# Side-chain edits at a minibinder's interface with a DinB-like protein

Target, a DinB-like domain-containing protein from Bacteroidota (possibly one domain of it): MEFTLPASLEILERTPAVLSAMLTGLSDNWANGNEGANTWTPKEVIAHLIVCENTNWMPRVRIILSDERNKVFEPIGMDAHFEIAKSNSTDTLLTEFVRLRQKSITELRGFNLSEADFEKSAFHPKIAEVSLGQLIAAWVAHDLSHITQVSRTLAQQYKNEVGPFTEFLKILK

Starting minibinder, 64 residues: DEEEDDEELKALLEELQEAFEKFFKAMGGGGDDGSNQKPMTEEEKELYSAYEKAYRKFKERAKK

Modelled complex:
Amino acid sequence: MEFTLPASLEILERTPAVLSAMLTGLSDNWANGNEGANTWTPKEVIAHLIVCENTNWMPRVRIILSDERNKVFEPIGMDAHFEIAKSNSTDTLLTEFVRLRQKSITELRGFNLSEADFEKSAFHPKIAEVSLGQLIAAWVAHDLSHITQVSRTLAQQYKNEVGPFTEFLKILK
Amino acid sequence: DEEEDDEELKALLEELQEAFEKFFKAMGGGGDDGSNQKPMTEEEKELYSAYEKAYRKFKERAKK
Repeated sequence: MEFTLPASLEILERTPAVLSAMLTGLSDNWANGNEGANTWTPKEVIAHLIVCENTNWMPRVRIILSDERNKVFEPIGMDAHFEIAKSNSTDTLLTEFVRLRQKSITELRGFNLSEADFEKSAFHPKIAEVSLGQLIAAWVAHDLSHITQVSRTLAQQYKNEVGPFTEFLKILK
Repeated sequence: DEEEDDEELKALLEELQEAFEKFFKAMGGGGDDGSNQKPMTEEEKELYSAYEKAYRKFKERAKK
């Protein structure tokens, strides 16, 4: 499927609603579970998405579209999501993510981007030049990766309850 | 002058790439993609700080 901004926005606009539908009103046994040692809870995933909204996607969009001569992506936030998840309810995190994503999409639309703009780029110290189109496509895949992670984490809470069905349920393996 | 400035900027970019590479390897190759990362160790935090400093040095010089 070829990259377009309208197609990308179809997914980016929906991620907060998908996560809200999955997580709003769940009891603590669902909301605070993880996939095992050194894995995140659904709350930590939402908190990570919040940190990325503030330190990753839109900051990188702005750098690519800026007039700076030598564009290099900023470091992203790394550990901030643990404290954010610990200090806030699931509903507070979801409300904040809804708000931030709306703000991001509004700003992105406000640039009135042309096809030429998606070829503009900035430098990533490991993977070299990244175009605006590649960045937005990666943002879509990242959202879907974390939706998958939340689904997988919730499923893991029943790992010991599904009995013999573990044979057929790859999400639990 | 301009040629000397270009060489300085190239050197800072190489420093930034090296600092990121050390940080990336310490994190097991997953530090920028947001996968299931445990909290950074003190060594990983030091490498992250070195990476952030290299970025700021590059940005200040490139700002010109």

The binder has two helices joined by a long loop. Helix 1 lies mainly against target residues Phe123 to Lys126, and helix 2 follows the target loop from Asn70 to Met78. The binder's loop reaches target Trp40, Arg60, Phe82 and Gln149, among others. All structures and changes in binding are computed, not measured in the lab. Each step edits the best design so far and is compared with it.

## Helix 2 and the target's Asn70–Pro75 stretch

Step 1, Tyr51→Phe/Glu52→Thr, ranks worse. Tyr51 originally rests on target Pro75, which Glu52 only grazes. The edits remove a hydroxyl and put a β-branched residue into a helix, but the variant cannot be placed reliably, so contacts offer no explanation.

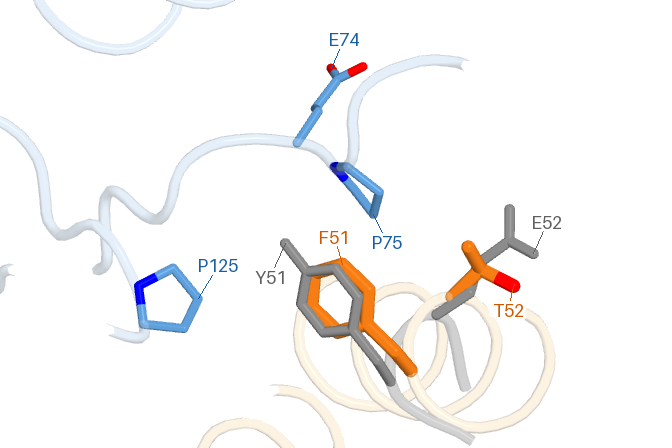
Tyr51→Phe/Glu52→Thr near target Glu74, Pro75 and Pro125, with old side chains gray, new ones orange and target residues blue. These views use one predicted model apiece and draw its polar contacts as dashes; the discussion ignores those that don't recur across predictions.

In step 2, Pro39→Leu/Phe58→Asp makes predicted binding much weaker. Loop residue Pro39 had met target Phe82, and Phe58 had covered target Asn70 and Val72. The new arrangement is uncertain, though a charge beside valine and a less rigid loop are both plausible costs.

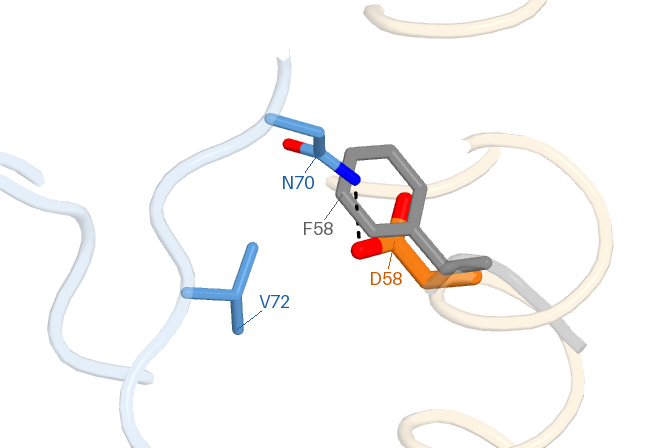
Phe58→Asp with target Asn70 and Val72.

## The connecting loop and helix 1

Step 3, Phe20→Tyr/Asp32→Glu, is expected to help and is carried forward. Tyr20 lies along target His124, Pro125 and Lys126 just as phenylalanine did. Glu32 retains the salt bridge to target Arg60 but trades a hydrogen bond with His124 for packing and a backbone hydrogen bond at Ile76. Its extra reach may matter, although the edits are not tested separately.

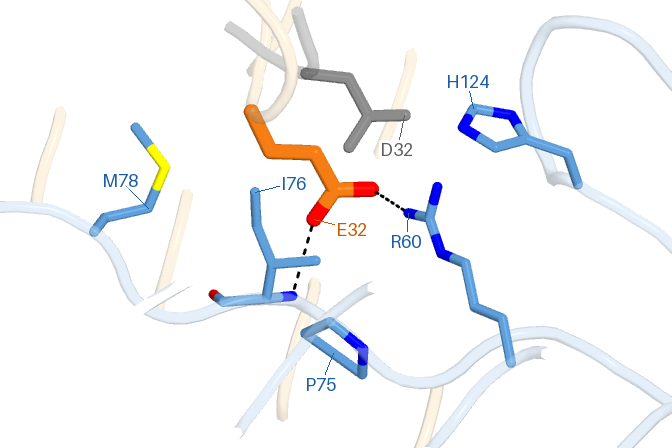
Asp32→Glu with target Arg60, Ile76 and His124.

With Ser35→Thr/Gln37→Tyr in step 4, predicted binding is stronger, and both edits stay. Thr35 settles against target His146, which serine hardly reached, and its backbone bonds to Gln149. Tyr37 preserves a backbone hydrogen bond to target Trp40, adds packing against Trp40, Met78, His81 and Phe82, and bonds to the Met78 backbone. A ring with a polar tip seems well suited to this largely aromatic patch. Meanwhile, Glu32 leaves target Arg60 and gains Pro75 and the Gly77 backbone.

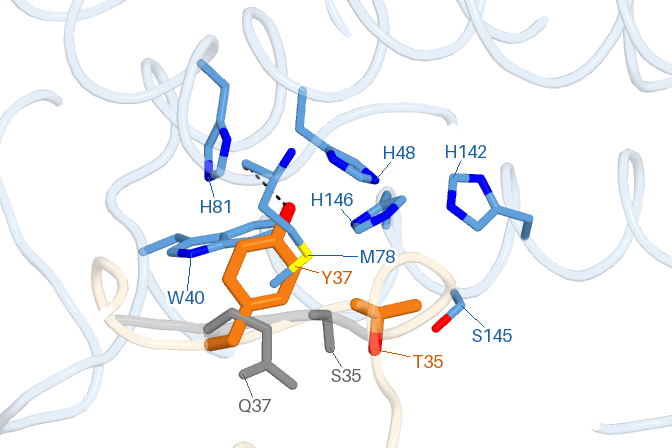
Ser35→Thr/Gln37→Tyr with target Trp40, Met78, His81 and His146.

Step 5, Glu32→Gln/Pro39→His, is predicted to be very harmful. Gln32 keeps glutamate's packing but loses the hydrogen bond to the target Gly77 backbone, as does binder Tyr48. His39 still touches target Phe82. The cost could lie in the missing carboxylate, which accepts hydrogen bonds at both oxygens, or in the loss of proline's rigidity.

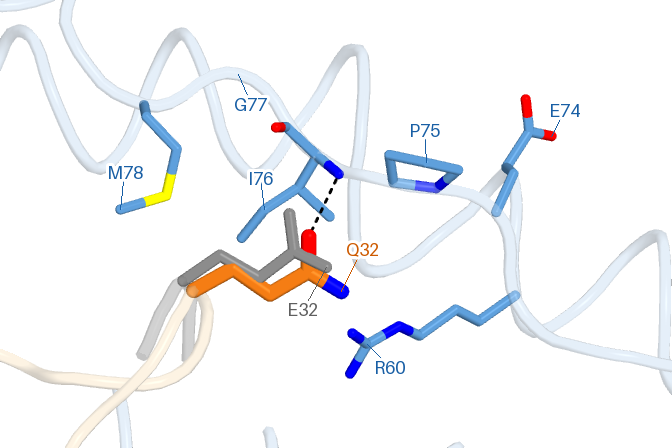
Glu32→Gln with target Pro75, Ile76, Gly77 and Met78.

Phe24→Met/Glu32→Gln, step 6, ranks far worse. Phe24 had leaned on target Lys126, whereas neither new side chain holds a lasting contact. Two setbacks involving Gln32 suggest a preference for the charged residue, though each includes another edit.

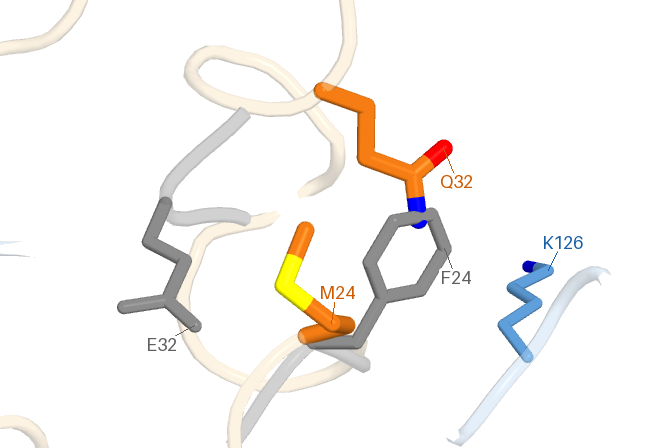
Phe24→Met/Glu32→Gln with target Lys126, the old binder overlaid on the new pose.

## The helix faces and the binder's N terminus

Step 7, Asp1→Ser/Leu13→Lys/Tyr55→Phe, is predicted to be beneficial, and all three edits are kept. Residue 1 has no stable target contact in either form. Lys13 packs against target Phe123 as leucine did, presumably through its hydrocarbon stem, and Phe55 keeps tyrosine's contacts with target Val72, Glu74 and Pro75. Farther away, binder Asn36 gains hydrogen bonds to target Gln149 and the Asn38 backbone. The edited residues' own contacts do not explain the gain.

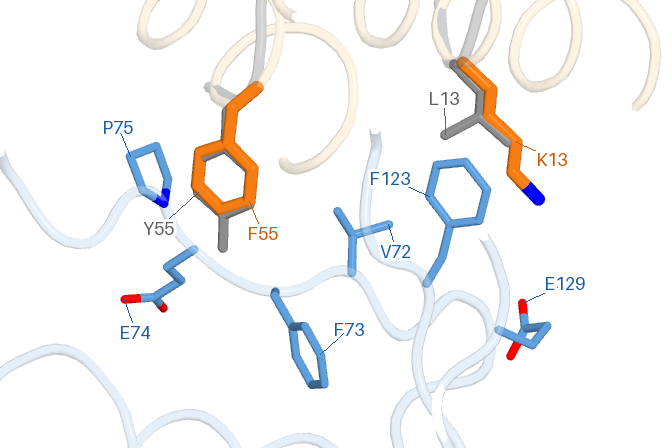
Leu13→Lys/Tyr55→Phe with target Val72, Glu74, Pro75 and Phe123.

## The loop near target Arg60 and His146

In step 8, Glu32→Asp/Thr35→Ser is expected to hurt. The shorter Asp32 still bonds to the target Ile76 backbone but lets go of Pro75 and Gly77. Ser35 moves from target His146 to Trp40 and loses the Gln149 bond. Each reversion removes just one carbon, suggesting that the loop needs a close fit.

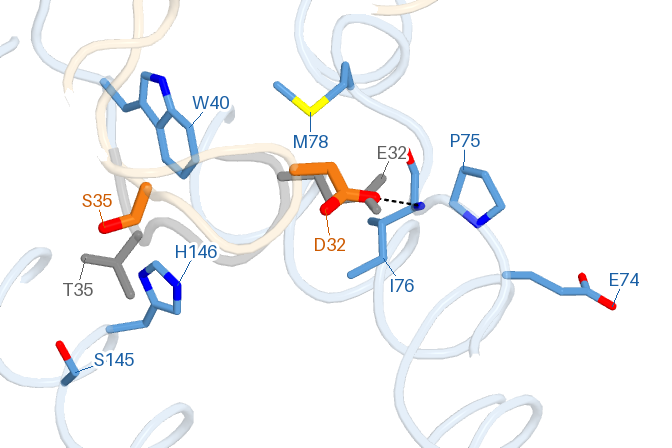
Glu32→Asp/Thr35→Ser with target Trp40, Pro75, Ile76 and His146.

Step 9 brings Asp33→Phe/Lys38→Ser/Met40→Leu, and predicted binding is weaker. In the best design so far, Asp33 forms a salt bridge with target Arg60 and a hydrogen bond with His124. Phe33 can make neither and rests on target Asn56. Glu32 takes over both partners, giving up its bonds to the target Ile76 and Gly77 backbone. Ser38 swaps packing for a hydrogen bond at target Asn38, while Leu40 reproduces methionine's contacts with target Met78 and Asp79.

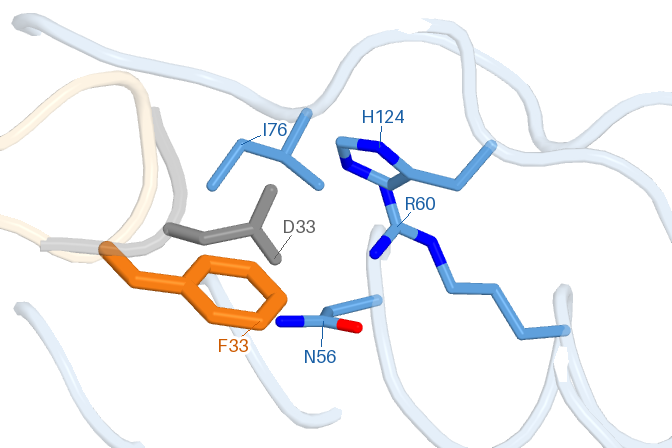
Asp33→Phe with target Asn56, Arg60 and His124.

Asp33→Phe/Lys45→Arg in step 10 ranks worse. Position 45 only brushes target Asp79 with either side chain. Phe33 now meets target Trp57, and Glu32 makes the same switch as before. The repetition suggests that two acids are useful here, one for target Arg60 and one for the nearby backbone.

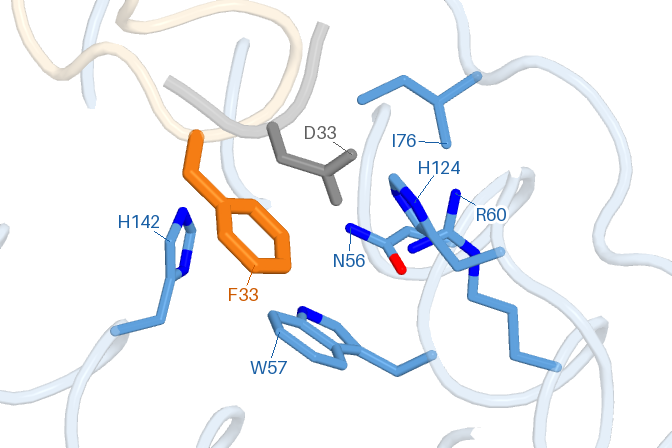
Asp33→Phe with target Trp57, Arg60 and His124.

## The aromatic contacts and the loop beside target Trp40

Step 11, Tyr20→Pro/Tyr37→Phe/Phe55→Glu, is predicted to be strongly deleterious. No dependable model of the complex emerges, so any explanation is tentative. Proline may distort helix 1, Phe37 lacks the hydroxyl that probably bonds to target Met78, and Glu55 puts an acid where a ring lay against target Glu74.

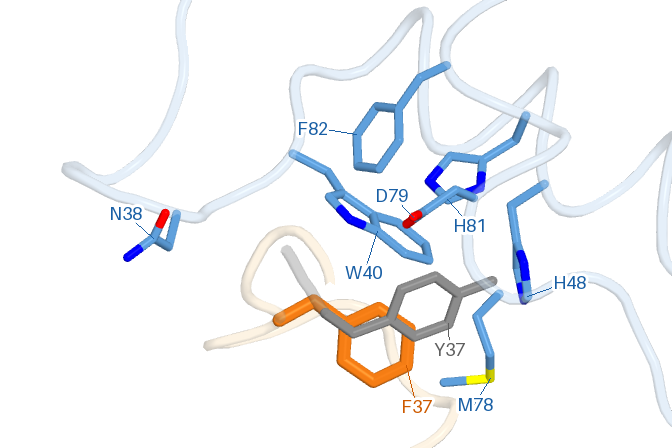
Tyr37→Phe with target Trp40, Met78, His81 and Phe82.

Predicted binding is weaker after step 12, Asn36→Leu/Lys64→Glu. Asn36 had hydrogen-bonded to target Gln149 and the backbone of Asn38 and Trp40. Leucine, similar in size but nonpolar, just skims Gln149, so the site seems to call for a polar group. Glu64 also loses the C terminus's backbone bond to target Arg69, and Tyr37 its bond to target Met78.

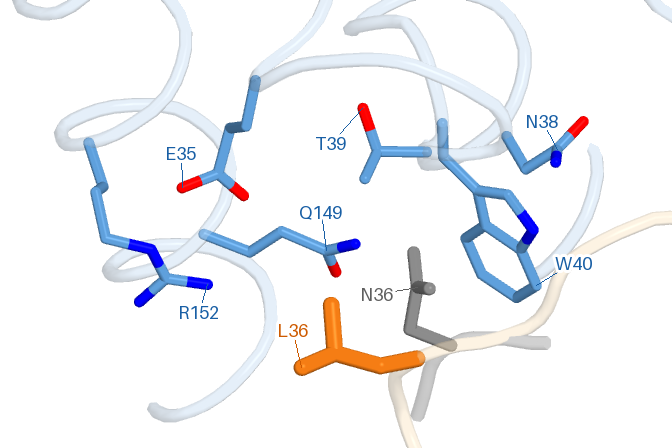
Asn36→Leu with target Asn38, Trp40 and Gln149.

Step 13, Thr35→Phe/Phe55→Arg, ranks much worse. Phe35 spreads over target His142, Ser145 and His146 but drops the Gln149 bond, and neighboring Asn36 loses contacts, perhaps because the ring displaces the loop. Arg55 bonds to the target Phe73 backbone but no longer covers Val72, a nonpolar partner likely better served by a ring.

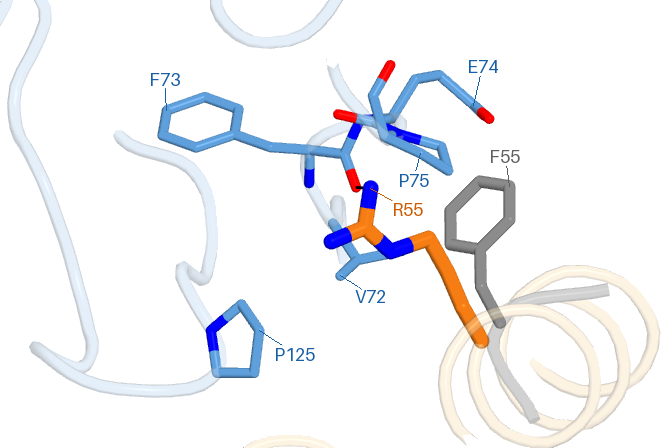
Phe55→Arg with target Val72, Phe73, Glu74 and Pro75.

In step 14, Phe23→His/Tyr51→His/Phe58→Leu is expected to hurt considerably. His23 stays on target Met78, but His51 keeps only Pro75 of tyrosine's two target prolines, losing Pro125. Leu58 retains target Val72 and loses Asn70. Smaller side chains probably cover these surfaces less well, though no single edit can be blamed.

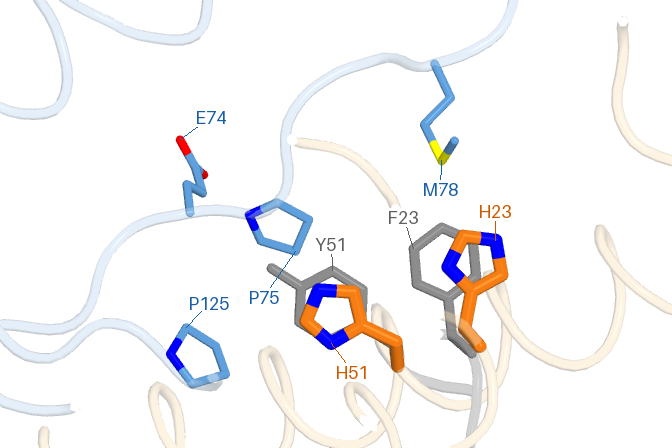
Phe23→His/Tyr51→His with target Pro75, Met78 and Pro125.

Step 15, Tyr20→Asn/Gly34→Leu/Tyr37→Ala, leaves predicted binding far weaker. Asn20 touches only target Pro125, and binder Glu21 and Phe24 release target Lys126. Ala37 keeps just its backbone bond to target Trp40. Leu34 reaches target Met78, apparently too little to offset two missing rings, and may itself strain a loop that had glycine's freedom.

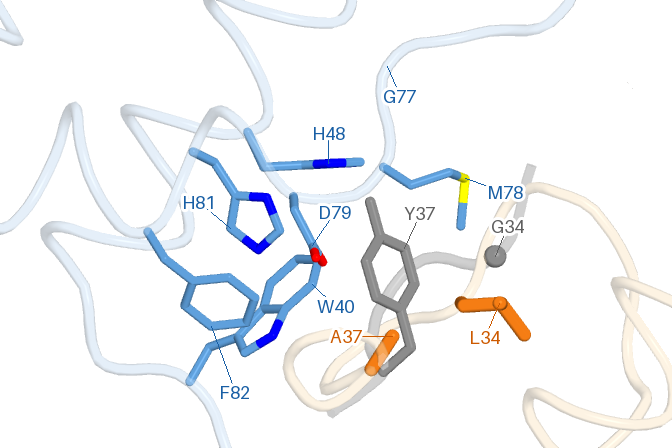
Gly34→Leu/Tyr37→Ala with target Trp40, Met78 and His81.

Thr35→Tyr/Tyr37→Ile/Pro39→His, step 16, is predicted to be very harmful. Tyr35 bonds to target Ser145 but, like phenylalanine, forfeits the Gln149 bond. Ile37 packs against target Trp40 and Met78 without reaching His81 or bonding to the Met78 backbone, while His39 stays on target Phe82. The loop seems to accommodate a ring better at 37 than at 35.

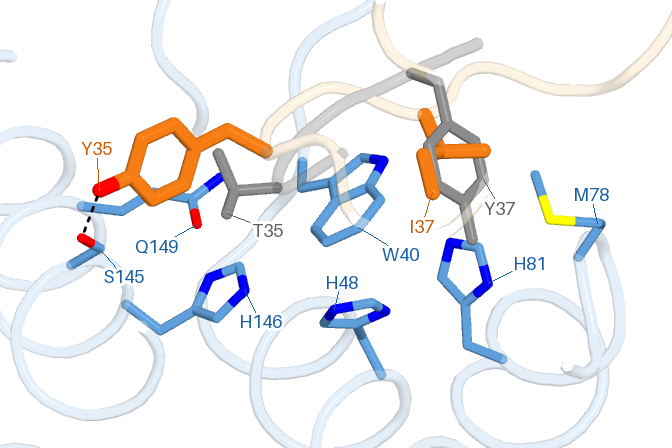
Thr35→Tyr/Tyr37→Ile with target Trp40, Met78, Ser145 and His146.

## Helix 1 and the loop near target Asp79 and His142

Step 17, Leu16→Pro/Asp33→Glu/Met40→Tyr, ranks far worse. Position 16 makes only slight target contact, but proline may disrupt its helix. Glu33 keeps its charge yet leaves target Arg60 and His124, merely grazing His142 and His146. Tyr40 holds target Met78 but loses Asp79, and Glu32 loses its bonds to the target backbone. Any of the three edits could cause this rearrangement.

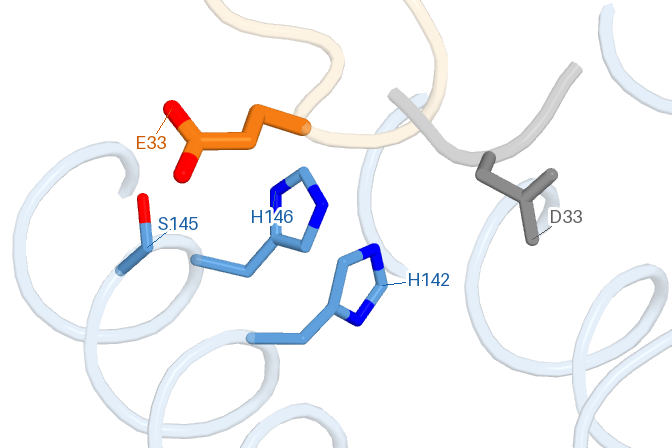
Asp33→Glu with target His142, Ser145 and His146, the old binder overlaid on the new pose.

## What the target favors

The best design overall comes from step 7 and carries Asp1→Ser/Leu13→Lys/Phe20→Tyr/Asp32→Glu/Ser35→Thr/Gln37→Tyr/Tyr55→Phe. It ranks far better than the start, with a confidently predicted interface.

Final sequence: SEEEDDEELKALKEELQEAYEKFFKAMGGGGEDGTNYKPMTEEEKELYSAYEKAFRKFKERAKK

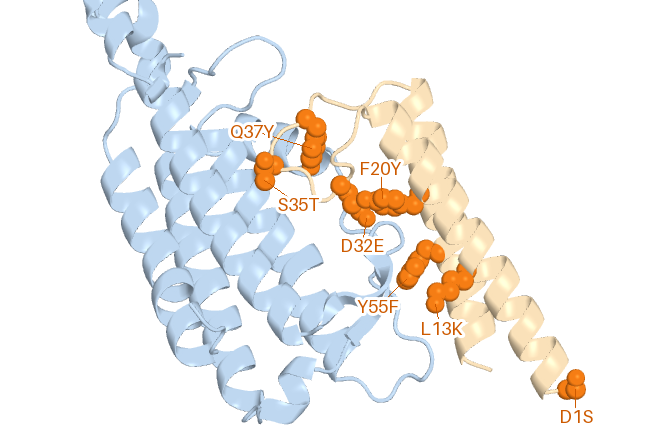
The final complex, with the target pale blue, the binder pale orange and side chains that differ from the start as orange spheres.

Because edits always come in groups, preferences at single positions are inferences. In the binder's loop, the predictions favor Glu32 against the target Ile76–Gly77 backbone, Asp33 at target Arg60 and His124, and a compact Thr35 beside target His146. They also favor a hydrogen-bonding Asn36, Tyr37 among target Trp40, Met78 and His81, and Pro39 against target Phe82.

On the helices, they favor aromatic rings: positions 20 and 24 at target His124–Lys126, 23 at Met78, 51 across Pro75 and Pro125, and 55 and 58 along Asn70–Pro75. They argue against proline within helix 1, charges at 55 or 58, bulky rings at 33 or 35, removing either loop acid at 32 or 33, and shrinking the aromatic side chains.